# Thalassospira FluMu N-terminal domain protein: nanobody interface notes

The target is a Mu-like prophage FluMu N-terminal domain-containing protein from Thalassospira, and the sequence below may be only one domain of it. Its binding site set a mixed chemical problem. Aromatic and aliphatic side chains from the helices sat close to several acidic residues, next to a polar, glycine-containing loop and the chain's C-terminal end. A binder had to cover greasy surface without stranding the charges beside it. The binder was a nanobody (VHH).

Nothing here was tested at the bench: the structures and every effect on binding are a model's predictions.

Target sequence: MATKKQSIVPTITLEGRDKKGERFVYLAGKSVEVLASEAKDLIDKKQAVAASDLEVSAQPSAPVVEPDPDIATVDQIFAVMENVAEEDFTADGRPKVEALEKLTGLEVTAKRRDAAWEKFVAAENAAGK

Starting nanobody: QVQLQESGGGLVQAGGSLRLSCAASGRPFHFYNMGWFRQAPGKEREFVAAVRGFGGSTYYADSVKGRFTISRDNAKNTVFLQMNSLKPEDTAVYYCAGYVGNYVSTDPNDYAYWGKGTQVTVSS

Structure prediction before any mutation:
Amino acid sequence: MATKKQSIVPTITLEGRDKKGERFVYLAGKSVEVLASEAKDLIDKKQAVAASDLEVSAQPSAPVVEPDPDIATVDQIFAVMENVAEEDFTADGRPKVEALEKLTGLEVTAKRRDAAWEKFVAAENAAGK
Amino acid sequence: QVQLQESGGGLVQAGGSLRLSCAASGRPFHFYNMGWFRQAPGKEREFVAAVRGFGGSTYYADSVKGRFTISRDNAKNTVFLQMNSLKPEDTAVYYCAGYVGNYVSTDPNDYAYWGKGTQVTVSS
Repeated sequence: MATKKQSIVPTITLEGRDKKGERFVYLAGKSVEVLASEAKDLIDKKQAVAASDLEVSAQPSAPVVEPDPDIATVDQIFAVMENVAEEDFTADGRPKVEALEKLTGLEVTAKRRDAAWEKFVAAENAAGK
Repeated sequence: QVQLQESGGGLVQAGGSLRLSCAASGRPFHFYNMGWFRQAPGKEREFVAAVRGFGGSTYYADSVKGRFTISRDNAKNTVFLQMNSLKPEDTAVYYCAGYVGNYVSTDPNDYAYWGKGTQVTVSS
């Protein structure tokens, strides 16, 4: 006999009364611990997701969208920006996408390269002031 | 956090030459546009010369064109200012400065990192 609880994040605000008649309210988007049997029921009805699935799929994000693990995030590109070699910049002073793909081991889109570069420039100049 | 240190200043006769150096440390040097500024007593800090980080283009104030040459050695993290045909009006504290950007700026407020300066005195 197990009284295990599981953390879930409701997709809609859930309310009702327990067996003792006491009112409960589980707010949409707020993690809550419930009995494992109740968590299974809510997940099966698509009224909640397991909190562990959120932790696995996205460290900070809400809404829950699984990133493509083969495509570098802005933060992953930013993390390697200082390692881009002198010869690996375009004529307009932006790091080459191909160099960033080698450094991250992931696909790098030009849009995310541009965003990471803007973040890097701001960080470099702010550190001096 | 880039640290910049100038050297090579001193006293020289009019018509003479000096070579200033600026050693950079702390961050990868090739990202940075590098510049030289100078400030004489009672005057505002003024742009002297700059070299772009990407492509290496050089830019000079009109008052020094043809006499001063800026260059950089990215392998040694160093920028240089060769000053020839020096005049008494070149007397100033010379500052090395740097920032990351797509365009060279002549405005000292755009530069994020500054050295402590080196004195150049040109006697007549």

Residues are numbered sequentially along each chain, not by an antibody scheme.

## The starting interface

In the starting model, binder CDR1 lay over target helix residues E82, W117, F120 and E124. R27 formed salt bridges with E82 and E124, while F31 packed among E82, F89, W117 and F120. In CDR2, F54 met F89 and G93. In CDR3, V100 packed on W117, V121 and E124, and Y113 reached the target's C-terminal end. This design was the first reference.

## CDR1, CDR2 and the flanks of CDR3

Predicted outcome for F31L/F54H: a large gain of affinity over the starting design. L31 kept its packing on target E82, F89 and F120 but lost W117, and H54 still packed on F89 and G93. Elsewhere, binder R52 gained a hydrogen bond to the backbone of A91, and N102 gained packing on G93 and a hydrogen bond to W117, while H30 lost A85. The added polar contacts may account for the gain, though the two substitutions were not separated. This mutant became the reference.

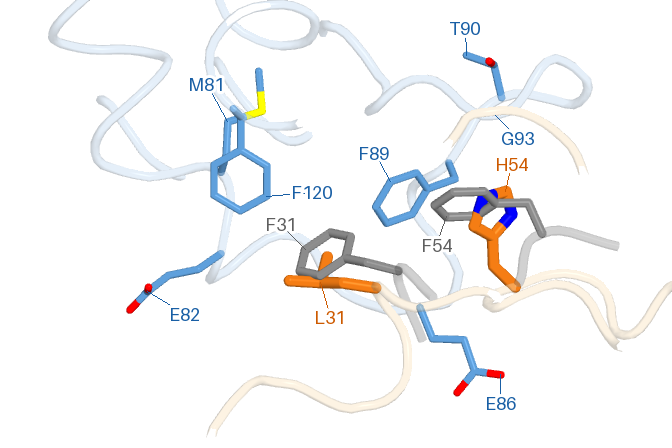
Close-up of F31L/F54H near target F89, G93 and F120, with the old side chains gray, the new ones orange and the target's residues blue. Each close-up shows one of several predicted models, with close polar atoms joined by dashes; a bond that most other predictions lack is treated as absent in the text.

The likely effect of Y103D/Y113Q was that binding got weaker than in the reference. Y103 had packed on target D92, and D103 made no steady contact. Y113 had hydrogen-bonded to the backbone of E124 and G128 and packed on A127 and G128; Q113 kept only the E124 bond. Placing an acid near D92 probably added repulsion, but the shares of the two changes are unknown. The reference stayed F31L/F54H.

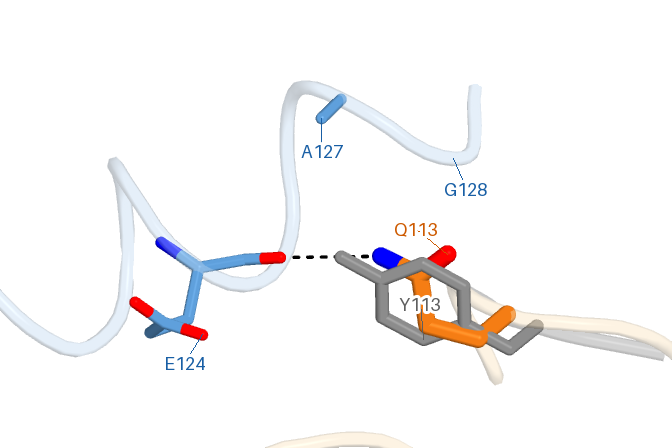
Close-up of Y113Q with target E124, A127 and G128.

When P28A/Y99F was modeled, the complex with the target was strongly destabilized relative to the reference. A28 still packed on target E82, and F99, like Y99, only grazed N125. The larger shifts lay elsewhere: R27 lost its salt bridge to E124, Y103 lost D92 and Y113 lost A127. Q1 gained a backbone hydrogen bond to E124, H30 packed on A85 and L31 reached W117. The lost charge pairing may have outweighed these gains. The reference was kept.

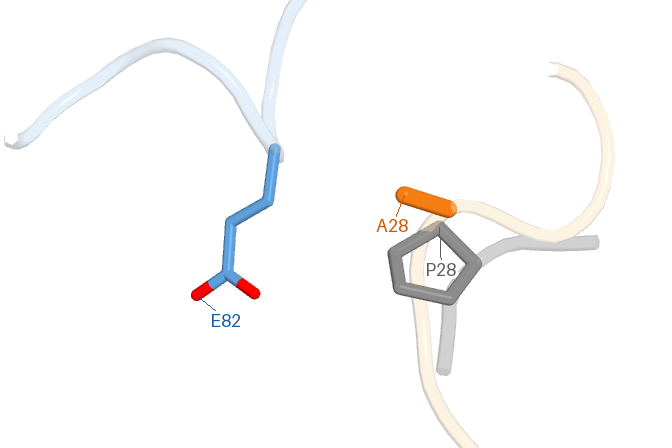
Close-up of P28A with target E82.

According to the prediction, Y99F/P108E made the binder worse at holding the target than the reference. F99 kept the same marginal contact with target N125, and position 108 touched nothing steadily before or after. Y103 lost D92, while R52 gained a hydrogen bond to that residue's backbone. The extra negative charge may have suited this acidic surface poorly, but the contacts do not settle it. The reference did not change.

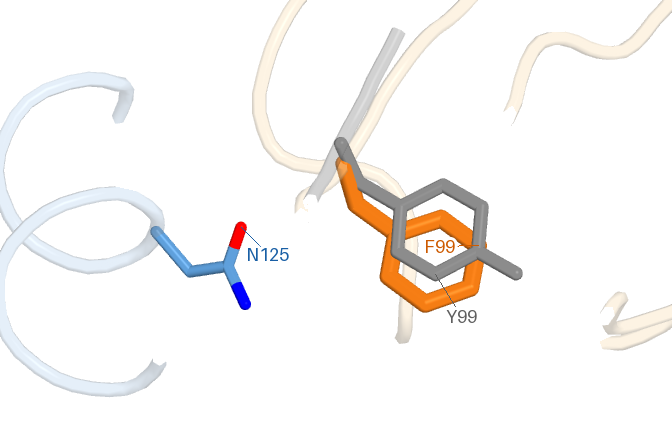
Close-up of Y99F with target N125.

## CDR2 and CDR3 around the F89–G93 loop

Predicted outcome for H54Y/N102Y: a large loss of affinity against the reference. Y54 gained contacts, packing on target F89, T90, A91 and G93 and hydrogen-bonding to the backbone of T90. Y102, however, packed on D92 in place of N102's packing on G93 and hydrogen bond to W117. R52 also lost A91, and Y103 lost D92. The extra tyrosine contacts apparently did not repay the lost polar ones. F31L/F54H remained the reference.

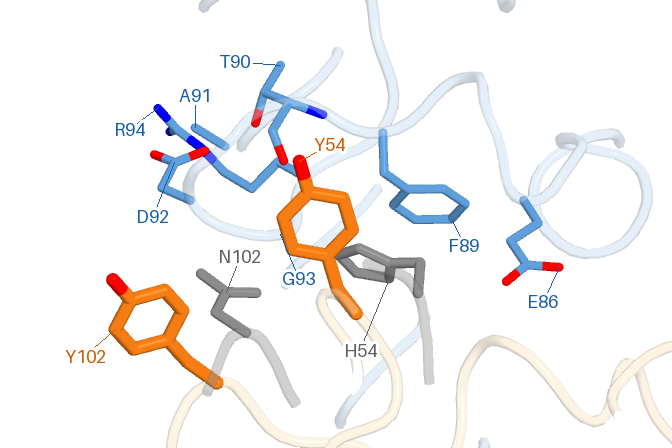
Close-up of H54Y/N102Y with target F89, T90, D92 and G93.

The likely effect of P28R/V100G was that binding got much weaker than in the reference. The model gave no trustworthy placement for this mutant, so its new contacts cannot be read. In the reference, P28 packed on target E82, while V100 packed on W117, V121 and E124 and made a backbone hydrogen bond to N125. Glycine has no side chain to fill valine's place, a plausible reason for the loss, although R28 changed at the same time. The reference was retained.

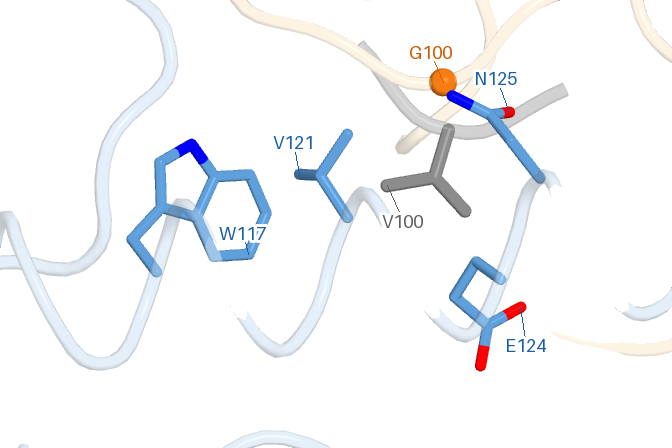
Close-up of V100G with target W117, V121, E124 and N125.

When R52G/D110E was modeled, the complex with the target was essentially unaffected compared with the reference. R52 had hydrogen-bonded to the backbone of target A91, and G52 made no steady contact. N102 also lost its packing on G93. Position 110 had no steady contact in either form, and glutamate kept aspartate's charge. The R52 bond may therefore contribute little, unless something else compensated. The reference stayed in place.

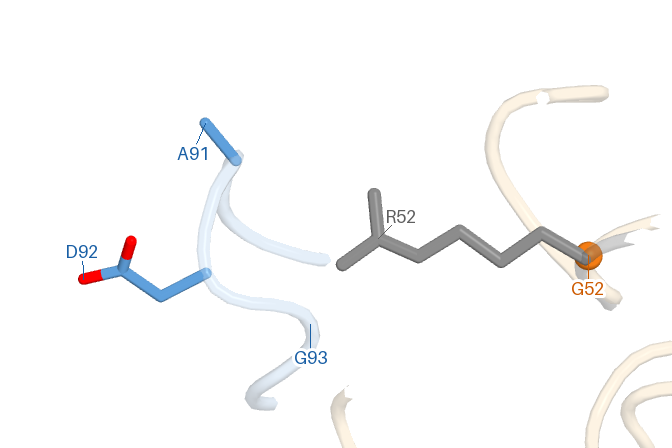
Close-up of R52G with target A91, D92 and G93.

According to the prediction, V100S/A112Y made the binder much worse at holding the target than the reference. Its pose was too uncertain to give new contacts. V100 had packed on target W117, V121 and E124, and A112 on N125. Serine is smaller and more polar than valine, so it probably suited the greasy part of this surface less well; the bulk of Y112 may also have mattered. The reference was unchanged.

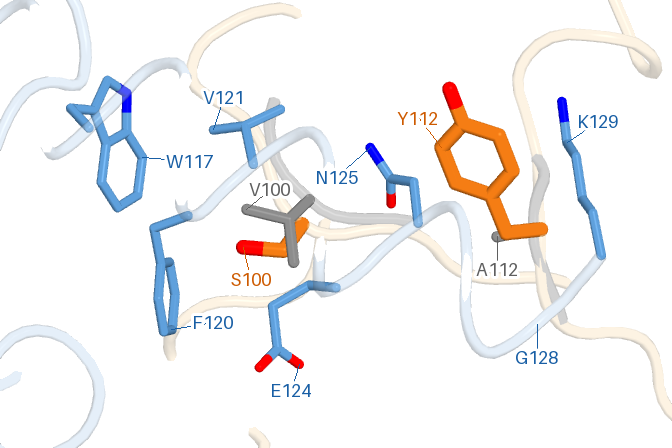
Close-up of V100S/A112Y, laid onto the earlier design's pose, with target W117, V121, E124 and N125.

Predicted outcome for H54G/N102P: a large loss of affinity relative to the reference. Again the modeled position was unreliable. H54 had packed on target F89 and G93, and N102 had packed on G93 and hydrogen-bonded to W117. Glycine removed the ring at 54 and proline removed the amide side chain at 102, so both contacts probably suffered. The pair does not show which mattered more. The reference held.

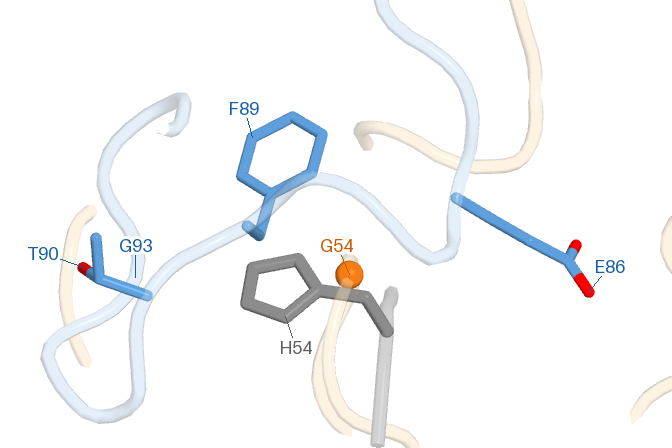
Close-up of H54G with target F89, T90 and G93.

## The C-terminal end, the E82 edge and the F89–F120 patch

The likely effect of Y99S/N109K was that binding got weaker than in the reference. S99 still only brushed target N125. N109 had made a backbone hydrogen bond to K129; K109 lost it and stayed at the margin of that lysine. N102 lost G93 and Y103 lost D92, while H30 gained A85. Two positive side chains near each other probably repelled, though Y99S was not tested apart. The reference carried on.

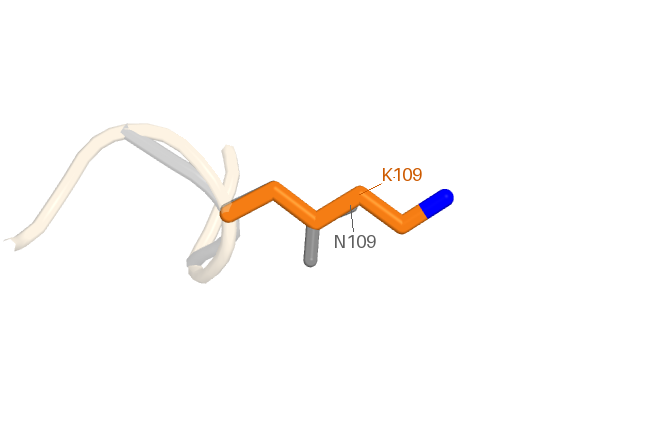
Close-up of N109K, with the old binder laid onto the new pose and no target residue close enough to be drawn.

When P28S/Y103T was modeled, the complex with the target was strongly destabilized against the reference. S28 exchanged packing on target E82 for a hydrogen bond to its backbone, and T103 lost Y103's packing on D92. N102 lost G93. There were gains too: Q1 made a backbone hydrogen bond to E124, R27 packed on E82 and Y32 packed on E124. Losing the tyrosine ring may have contributed, but the contacts do not explain so large a drop. The reference was not replaced.

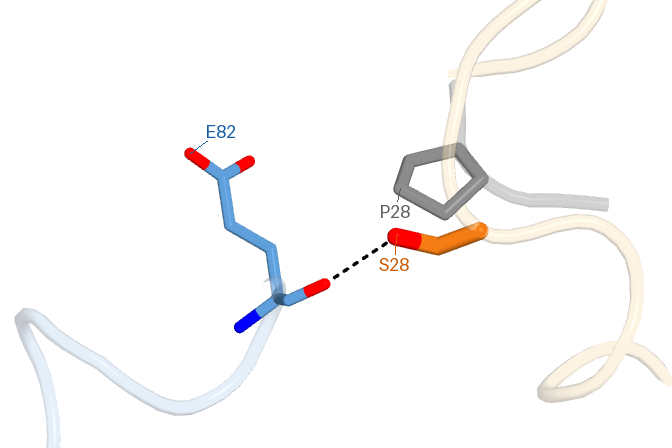
Close-up of P28S with target E82.

According to the prediction, L31I/Y99L made the binder much worse at holding the target than the reference. L31 had packed on target E82, F89 and F120; I31 kept only F120. L99 remained marginal at N125. V100 lost W117, N102 lost G93 and Y103 lost D92, against gains from H30 to F89, R52 to the backbone of D92 and A112 to G128. Leucine and isoleucine are similarly greasy, so shape probably mattered more than polarity at 31. The reference stayed F31L/F54H.

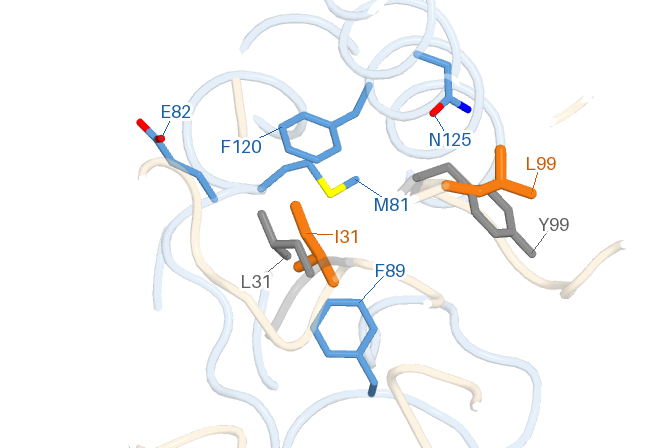
Close-up of L31I/Y99L with target E82, F89, F120 and N125.

Predicted outcome for H54N/Y103M: a loss of affinity compared with the reference. N54 still packed on target F89 but lost G93, and M103 lost Y103's contact with D92. N102 also lost G93. Asparagine has no aromatic ring to set against F89, which may be part of the reason. The reference was left as it was.

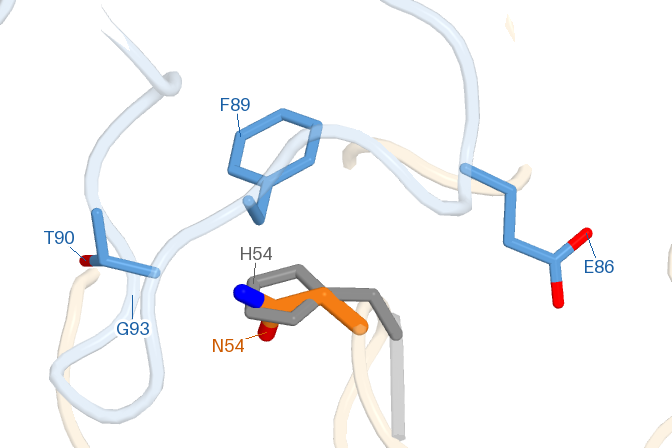
Close-up of H54N with target F89, T90 and G93.

The likely effect of L31Y/Y111D was that binding got much weaker than in the reference. No dependable pose emerged. L31 had packed on target E82, F89 and F120, while Y111 had only skirted K129. An acid near that lysine should be favorable by charge, so the larger, more polar Y31 is the likelier problem, though this was not isolated. The reference persisted.

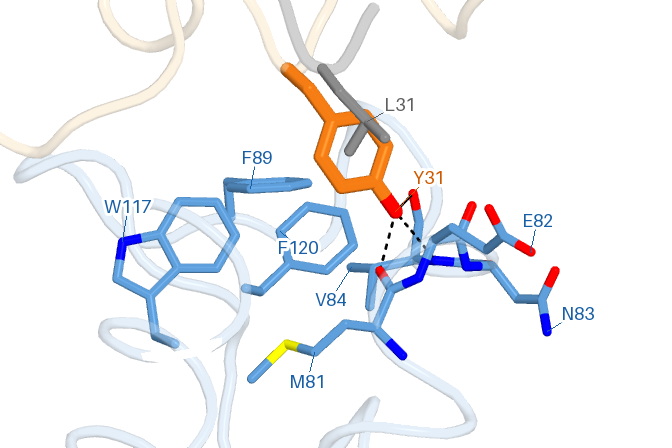
Close-up of L31Y with target E82, F89, W117 and F120.

## R27, V100 and the turns of CDR3

When R27W/V100L was modeled, the complex with the target was strongly destabilized relative to the reference. The new contacts could not be assigned with confidence. R27 had bridged target E82 and E124, and V100 had packed on W117, V121 and E124. Tryptophan carries no positive charge to answer the two glutamates, a probable cost, but V100L may have added its own. The reference was again kept.

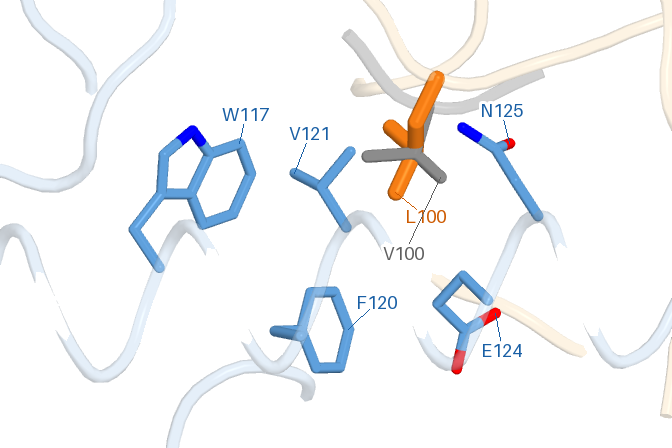
Close-up of V100L with target W117, F120, V121, E124 and N125.

According to the prediction, Y99F/V104P made the binder better at holding the target than the reference. F99 kept the marginal contact with target N125, and position 104 had no steady contact in either form. The contacts therefore do not explain the gain. Proline restricts a backbone, so it may have steadied CDR3, but the pair was not split. The reference now carried F31L/F54H/Y99F/V104P.

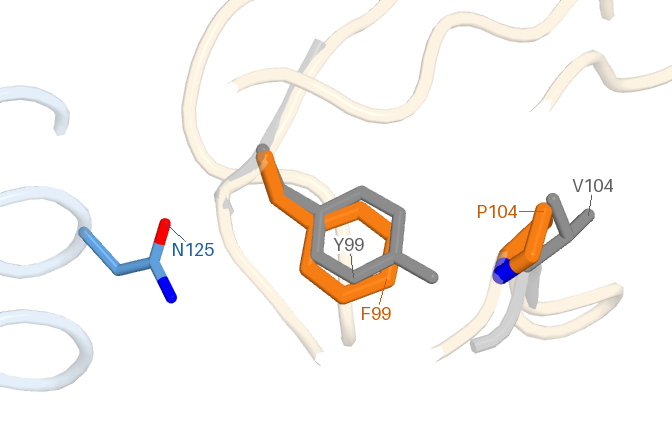
Close-up of Y99F/V104P with target N125.

Predicted outcome for R52F/V100L: a large loss of affinity against the new reference. F52 lost R52's hydrogen bond to the backbone of target A91. L100 packed on F120, V121 and E124 and kept its backbone hydrogen bond to N125, but lost W117. Y113 gained packing on E124, while N102 lost its hydrogen bond to the backbone of D92 and Y103 lost its packing there. Since R52G had cost little, leucine's different shape at 100 or the bulk of F52 may be to blame. The reference stood.

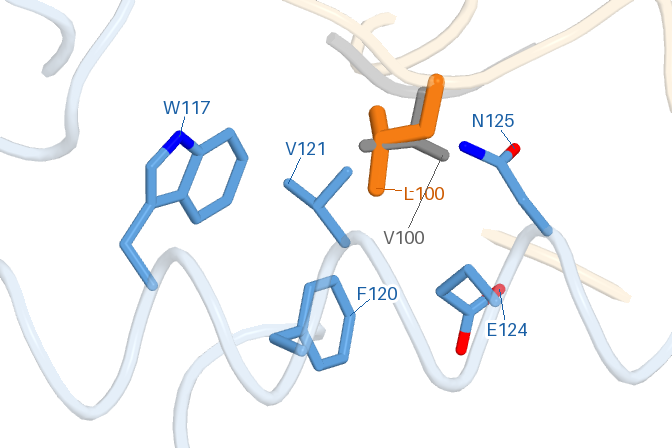
Close-up of V100L with target W117, F120, V121, E124 and N125.

The likely effect of R27H/Y113N was that binding got much weaker than in the reference. H27 was left at the edge of target E124, without R27's salt bridges to E82 and E124. N113 lost every steady contact Y113 had made with E124, A127 and G128. N102 also lost W117 and Y103 lost D92, while Q1 gained a backbone hydrogen bond to E124. Weaker charge pairing and a missing aromatic ring probably both counted. The reference was carried forward.

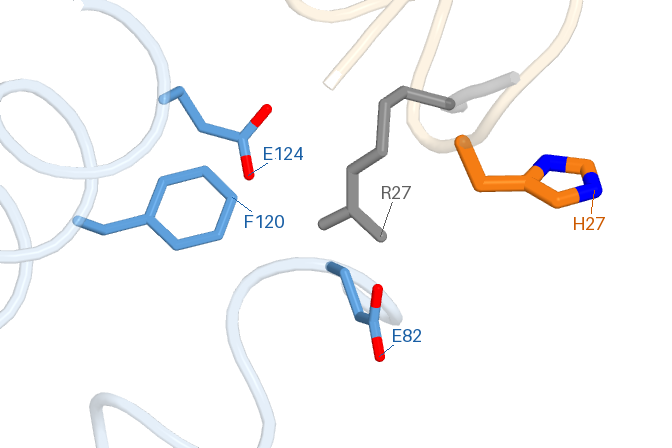
Close-up of R27H with target E82, F120 and E124.

## The final design

The best design overall was F31L/F54H/Y99F/V104P, with a large predicted gain in affinity over the start.

Final nanobody: QVQLQESGGGLVQAGGSLRLSCAASGRPFHLYNMGWFRQAPGKEREFVAAVRGHGGSTYYADSVKGRFTISRDNAKNTVFLQMNSLKPEDTAVYYCAGFVGNYPSTDPNDYAYWGKGTQVTVSS

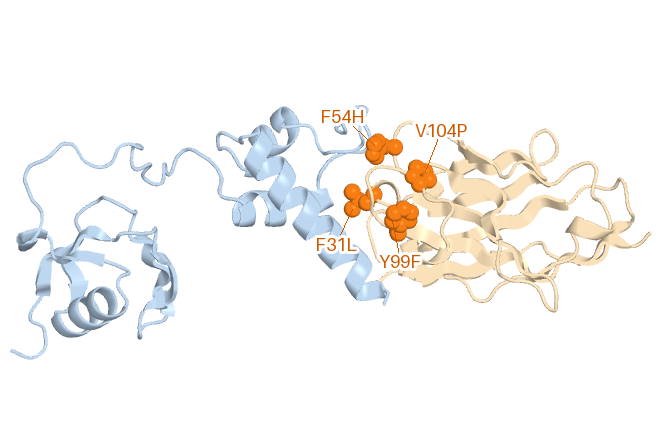
The whole final complex, with the target pale blue, the binder pale orange and the side chains that differ from the start shown as orange spheres.

## What this target wants from a binder

The predictions favor a positive residue at binder 27, facing target E82 and E124: arginine outdid tryptophan and histidine. They also favor leucine at 31 over isoleucine or tyrosine, and valine at 100 over glycine, serine or leucine, so the greasy patch seems to want particular shapes as well as hydrophobicity.

Around the F89–G93 loop, histidine at 54 and asparagine at 102 were the best supported choices; more tyrosine contact did not help. Tyrosine at 103 and 113 looked worth keeping, as did proline at 28, though the reason at 28 is unclear. Position 52 seemed tolerant of glycine.

The predictions advise against acid near D92, extra lysine near K129, and small or polar replacements at 100. Nearly every substitution was tested in a pair, so these are leanings for single positions, strongest at 100, where every change tried came with a large predicted loss.